Fitting a nanobody to a mannanase CBM6 domain

How can one protein surface accommodate exposed aromatic rings, acidic side chains and the polar backbone of several loops? That is the problem posed by this site on the CBM6 domain of mannan endo-1,4-beta-mannosidase from Thermothelomyces thermophilus.

The target sequence: TTYEAEDAILSGTTVDTAQEGYTGSGYVTGFDEASDKITFEVESEATKLYDLSIRIAAIYGDKHTTVVLNGGASSDVSFPAGDTWVDVPAGQVLLNEGANTIEIVSNWGWYLVDSITLT

The starting nanobody: ELQLVESGGGLVQAGGSLTVSCAASGDTFGIKIMGWSRQAPGKERELVAEIYKSGIAHYADTVKGRFTISRDNAKNTLYLQMNSLKPEDTAMYYCAAVRKTYSGSYELHWGQGTQVTVSG

Predicted complex (target, then binder):
Amino acid sequence: TTYEAEDAILSGTTVDTAQEGYTGSGYVTGFDEASDKITFEVESEATKLYDLSIRIAAIYGDKHTTVVLNGGASSDVSFPAGDTWVDVPAGQVLLNEGANTIEIVSNWGWYLVDSITLT
Amino acid sequence: ELQLVESGGGLVQAGGSLTVSCAASGDTFGIKIMGWSRQAPGKERELVAEIYKSGIAHYADTVKGRFTISRDNAKNTLYLQMNSLKPEDTAMYYCAAVRKTYSGSYELHWGQGTQVTVSG
Repeated sequence: TTYEAEDAILSGTTVDTAQEGYTGSGYVTGFDEASDKITFEVESEATKLYDLSIRIAAIYGDKHTTVVLNGGASSDVSFPAGDTWVDVPAGQVLLNEGANTIEIVSNWGWYLVDSITLT
Repeated sequence: ELQLVESGGGLVQAGGSLTVSCAASGDTFGIKIMGWSRQAPGKERELVAEIYKSGIAHYADTVKGRFTISRDNAKNTLYLQMNSLKPEDTAMYYCAAVRKTYSGSYELHWGQGTQVTVSG
């Protein structure tokens, strides 16, 4: 299941359309302060592991983000530099049955986020 | 238009220190993040350090503990203090700035670079 970043809860971040190739109505950028983030609200039918991937563009250079699961466990995810959108594997996440949150939190400054996918 | 001009590069012995600077001028409204990248001959440009307007900084693992980034927001000037320099630090060092325009769009600007050469 794919969740568009522009439909998520945005804190200090913004929707933009200038970089072509995004899906949906736009993408999210504006990670220009340490507290800036995207919060995805995701549902799971059961408590189980999902593979998480993030579709990004890191046109400034190699970047890192912090992924926070349900306000607790966090991991560092590397975003490789490039002029195009790429799907970045972000590891496995254990989701609880029902409602969960996945946050993409500013770590290494500015980058572009289109969507996340849970499989 | 935003202009970024680096200075302070030069030749230095291994184990030595050097400070490079970047002056931002022209349309400096909305600068949020400034940073340093470097490119050695035959290699891709790599992000070395960046600093938010708040002063929070991040460093590549290869320079942690040796390099310090700082900025003077009043002067729109960015600094990189480089200590314990190694030959592998030899590169063209580029200043970068990310600014948010009045329309809310983000722009990335680069300087022309300053050469740092570490011998020995």

All structures and changes in binding described here are predicted, not measured. Numbering runs sequentially along each chain and follows no antibody scheme.

At the start, binder L47, A96, V98, L108 and W110 surround target Y60, and binder E50 forms a salt bridge with target K63. Binder Y52 and H58 meet the target loop around N107, while binder Y106 hydrogen-bonds to target D32. Each candidate is made from and compared with the best design so far, called the reference.

Suppose I33N and S105N were introduced into the binder. What would happen to its binding? It is predicted to weaken greatly, so the reference stays. Binder I33, in CDR1, rests against target D32, G109 and W110, while S105 only grazes target D16. Placing a polar amide against tryptophan may be costly, but this candidate has no reliable pose, and neither mutation can be singled out.

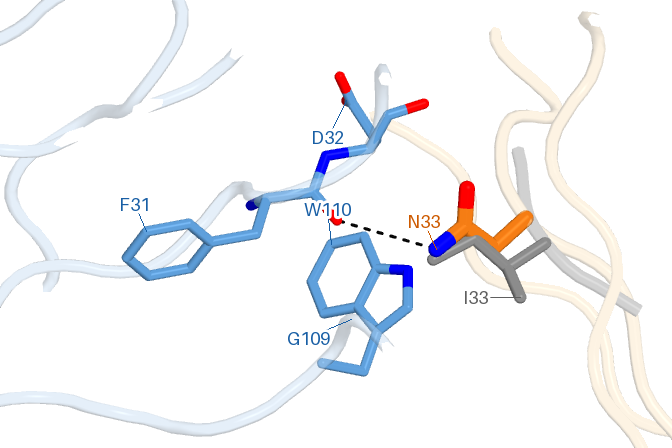
I33N beside target D32, G109 and W110, with the old side chain gray, the new one orange and target residues blue. Here and below, any dashes link polar atoms that lie close in one sampled model; a bond that most other predictions lack is treated as absent in the text.

With Y52L, I56F, H58Q and L108F, is binding tightened or loosened? Greatly loosened, by the look of the prediction, and the mutations are dropped. Leucine cannot reproduce the side-chain hydrogen bonding of binder Y52, whose partners are target S106 and the backbone of N107 and G109. The binder's contacts with target W108, Y60 and W110 may suffer too, though the new arrangement is uncertain.

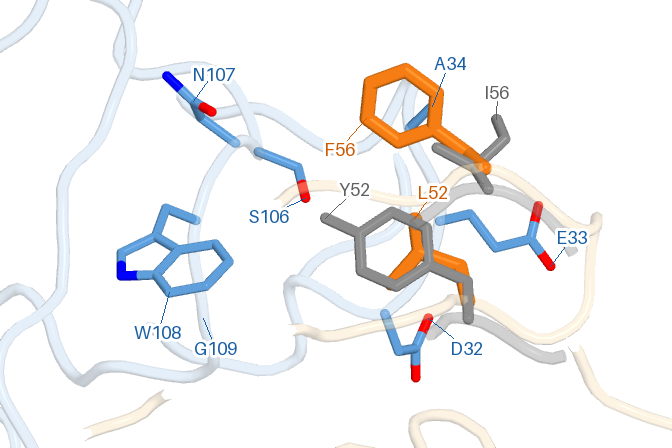
Y52L and I56F with the target stretches D32 to A34 and S106 to G109.

May we ask whether the candidate with Y52R and Y106H should bind worse than the reference? Yes, the prediction is that it probably does, so it is set aside. Binder R52 hydrogen-bonds to the target backbone at F31, D32 and N107, but gives up tyrosine's contacts with A34 and G109. In CDR3, binder H106 keeps the hydrogen bond to target D32 but no longer lies against T14. The new polar contacts may not repay these losses.

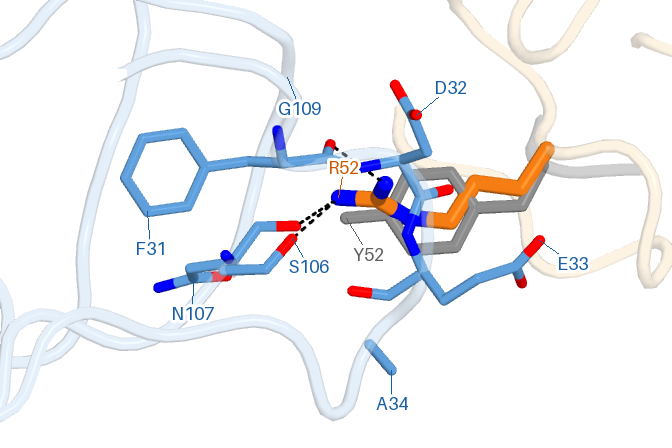
Y52R among target F31, D32, E33, S106 and N107.

Would you tell us whether the H58L candidate binds more tightly or more loosely? More loosely, as modelled, so histidine stays. In CDR2, binder H58 touches target N107 and W108 and hydrogen-bonds to the N107 backbone. Leucine keeps only the W108 contact, and binder G35, E50 and Y52 each lose a hydrogen bond, although new ones form to target D16. A flat ring may fit this loop better than a branched side chain.

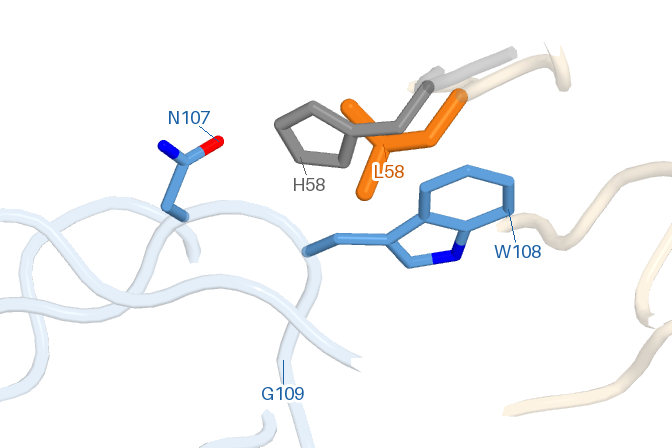
H58L beside target N107, W108 and G109.

Do I33H, G35W, Y52T and A96V disrupt association with the target? Yes, severe disruption is predicted, and none is kept. In the reference, the backbone of binder G35 hydrogen-bonds to target Y60, and binder A96 sits against that same tyrosine. Larger residues could crowd it, while threonine lacks the reach of binder Y52. No dependable structure emerges to check either idea.

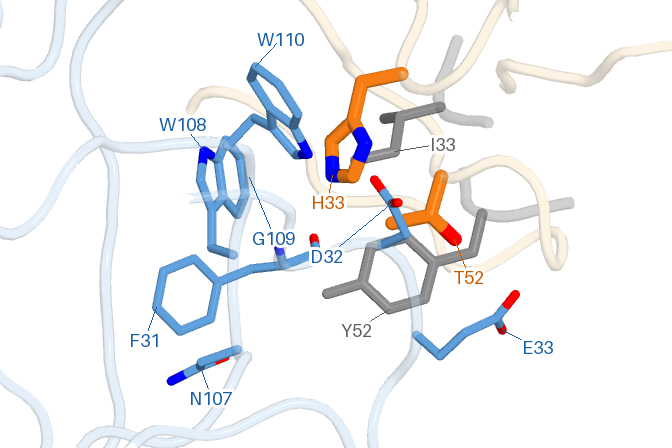
I33H and Y52T with target F31 to E33 and N107 to W110.

Suppose the binder carried E50S and V98M. What would become of its binding? It is expected to fall sharply, leaving the reference unchanged. Short, neutral serine cannot replace the salt bridge from binder E50 to target K63, and methionine may fit poorly where V98 meets target Y60 and W110. Both explanations are inferences, since the binder's placement is unresolved.

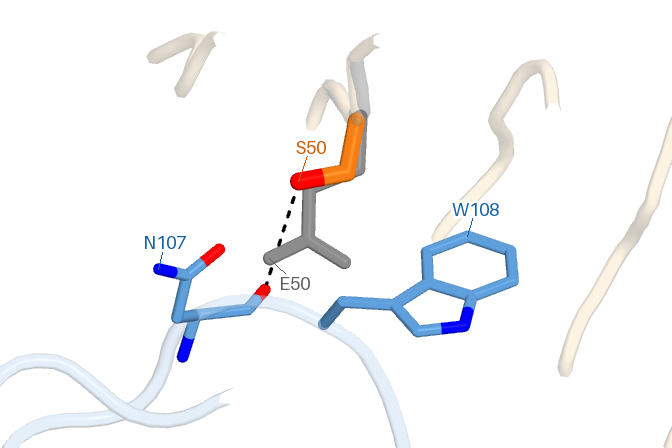
E50S near target N107 and W108, with the old binder laid onto the new pose.

With E50I, Y52G, H58Y and Y59I, does binding tighten or loosen? It loosens greatly in the prediction, and the candidate is discarded without a trustworthy pose. These CDR2 mutations remove both the charge that pairs with target K63 and the ring that lies against target E33, A34 and G109. Either loss could matter, so little can be learned about binder positions 58 and 59.

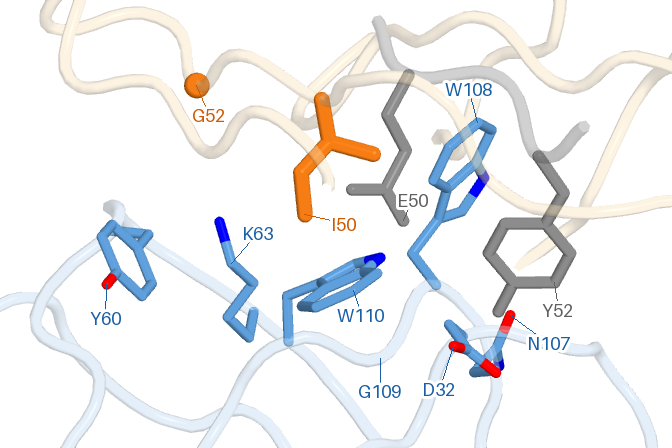
E50I and Y52G with target D32, Y60, K63 and N107 to W110.

Should we expect the candidate with Y52G and S103G to bind worse than the reference? Yes, it is computed to be far worse, with no settled pose, and is not kept. Binder S103 has no lasting contact with the target, so losing the ring and hydrogen bonds of Y52 seems the likelier cause. An extra glycine could also make CDR3 too flexible.

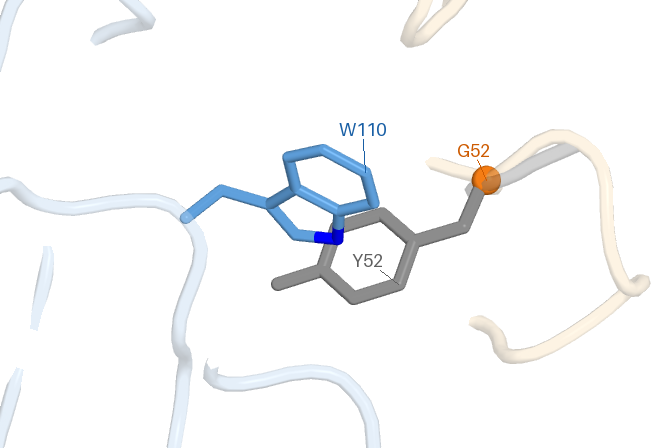
Y52G with target W110, the old binder superimposed on the new pose.

Could you say whether Y106F makes the binder hold more tightly or more loosely? Far more loosely, according to the prediction, so tyrosine stays. Binder Y106 lies against target T14, T29, G30, D32 and W110 and hydrogen-bonds to D32. Phenylalanine lacks only the hydroxyl, yet no convincing complex results. This single mutation suggests that donating a hydrogen bond to the target's carboxylate matters greatly.

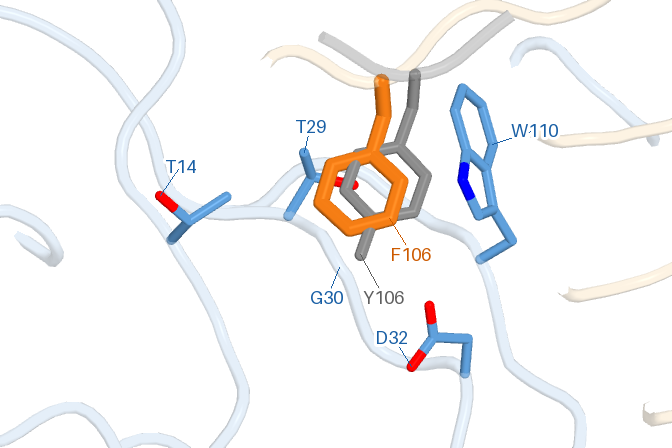
Y106F among target T14, T29, G30, D32 and W110.

Do H58F and S105H disrupt the binder's association? No, they are predicted to promote it, and this candidate becomes the reference. Binder F58 gives up histidine's hydrogen bond but, unlike leucine, stays against both target N107 and W108. Binder H105 packs against target D16 and hydrogen-bonds to it, where serine hardly reached. Keeping a ring while adding a polar contact may explain the gain, though the contributions cannot be separated.

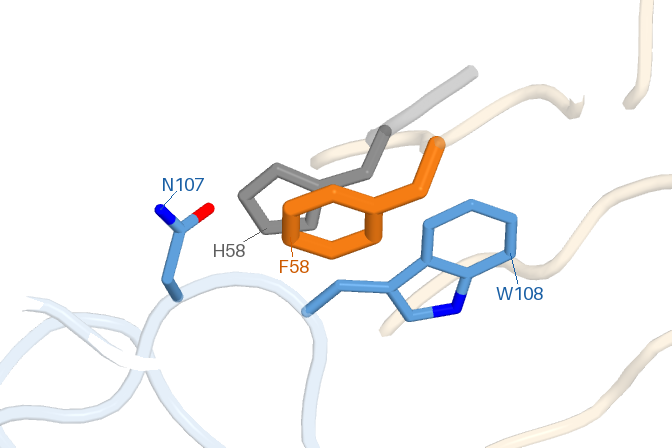
H58F beside target N107 and W108.

Suppose Y52W were introduced. What would happen to binding? Little change is predicted, and the reference stands. Binder W52 loses tyrosine's hydrogen bonds to target S106, N107 and G109, but its larger ring touches A34 and N107 as well as D32 and E33. Broader packing may compensate, which suggests that those hydrogen bonds are replaceable.

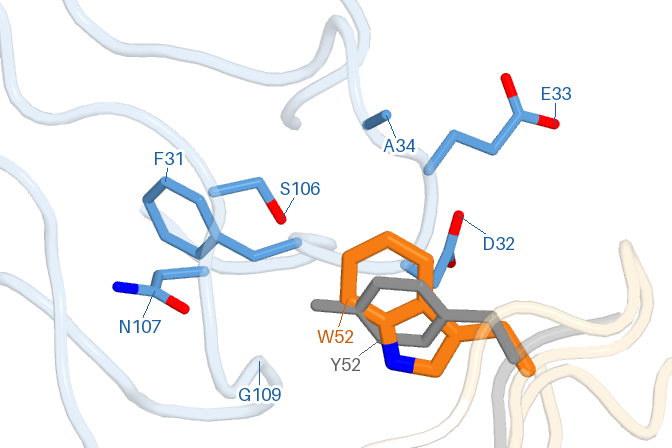
Y52W with target F31 to A34, S106, N107 and G109.

With K32V, E50Q, G104H and Y106N, is binding tightened or loosened? Greatly loosened, as modelled, so the reference is retained. Glutamine lacks the charge that pairs binder E50 with target K63, and asparagine lacks the ring that binder Y106 lays against target T14, T29, G30 and W110. Binder K32 touches target D32, while binder G104 only skims target T14. The lost charge and ring are plausible causes, but no credible pose is available to confirm this.

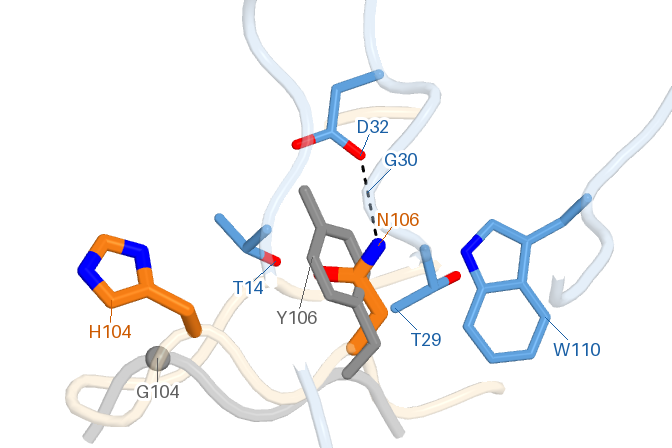
Y106N and G104H with target T14, T29, G30, D32 and W110.

Should the candidate with Y52W, S54G, I56N and K100L bind worse than the reference? No, it is expected to bind better, and all four mutations pass into the new reference. Binder W52 rests on target D32, E33 and G109 without tyrosine's hydrogen bonds, and binder L108 regains a contact with target W110. Before and after, binder position 56 only brushes target A34, while positions 54 and 100 make no persistent contact. Since Y52W alone changes little, at least one other mutation presumably contributes, but the contacts do not show how.

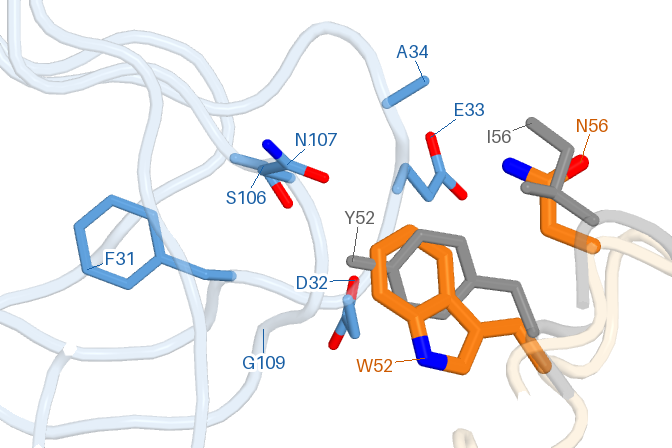
Y52W and I56N with target F31 to A34, S106, N107 and G109.

Would you tell us whether the A57T candidate binds more tightly or more loosely? More tightly, in the prediction, and it becomes the reference. Neither alanine nor threonine at this CDR2 position stays in contact with the target. Elsewhere, target Y60 gains a hydrogen bond with binder E50 and loses one with the backbone of binder G35. Threonine may act indirectly through the shape of CDR2, but the contacts leave the gain unexplained.

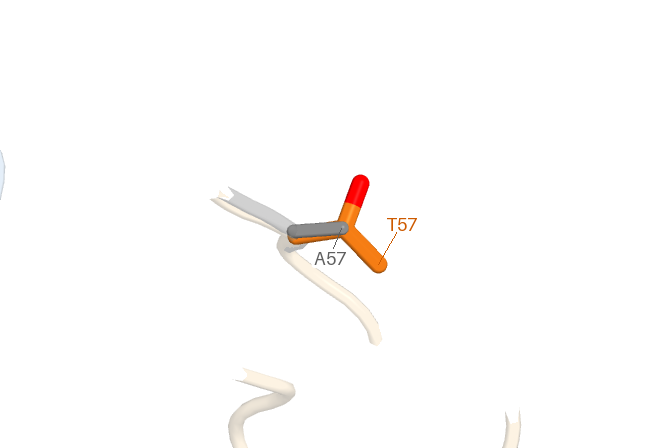
A57T in the binder, with no target residue close enough to be drawn.

The best design overall carries Y52W, S54G, I56N, A57T, H58F, K100L and S105H. It has a confidently modelled interface and is predicted to bind far better than the starting nanobody.

Its sequence: ELQLVESGGGLVQAGGSLTVSCAASGDTFGIKIMGWSRQAPGKERELVAEIWKGGNTFYADTVKGRFTISRDNAKNTLYLQMNSLKPEDTAMYYCAAVRLTYSGHYELHWGQGTQVTVSG

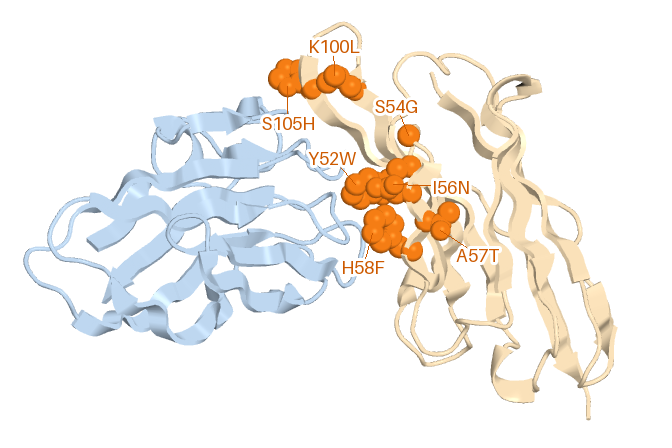
The whole final complex, with the target pale blue, the binder pale orange and the side chains that differ from the start as orange spheres.

What does this target want from a binder? The predictions favor tyrosine at binder position 106, with its ring against target W110 and its hydroxyl available to target D32. They favor keeping binder E50 opposite target K63, although that glutamate is only ever replaced alongside other mutations. Aromatic rings suit CDR2: tyrosine or tryptophan at 52, against target D32 and E33, and phenylalanine at 58, against target N107 and W108. That phenylalanine is favored together with histidine at binder 105, which reaches target D16. Nonpolar binder residues I33, L47, A96, V98, L108 and W110 complete the interface around target Y60 and W110.

The predictions argue most directly against removing the hydroxyl at binder 106 or placing leucine at 58. With less certainty, because the mutations come in groups, they also discourage neutralizing binder 50, giving up the ring at 52, making 33 polar, or adding bulk at 35 and 96 beside target Y60.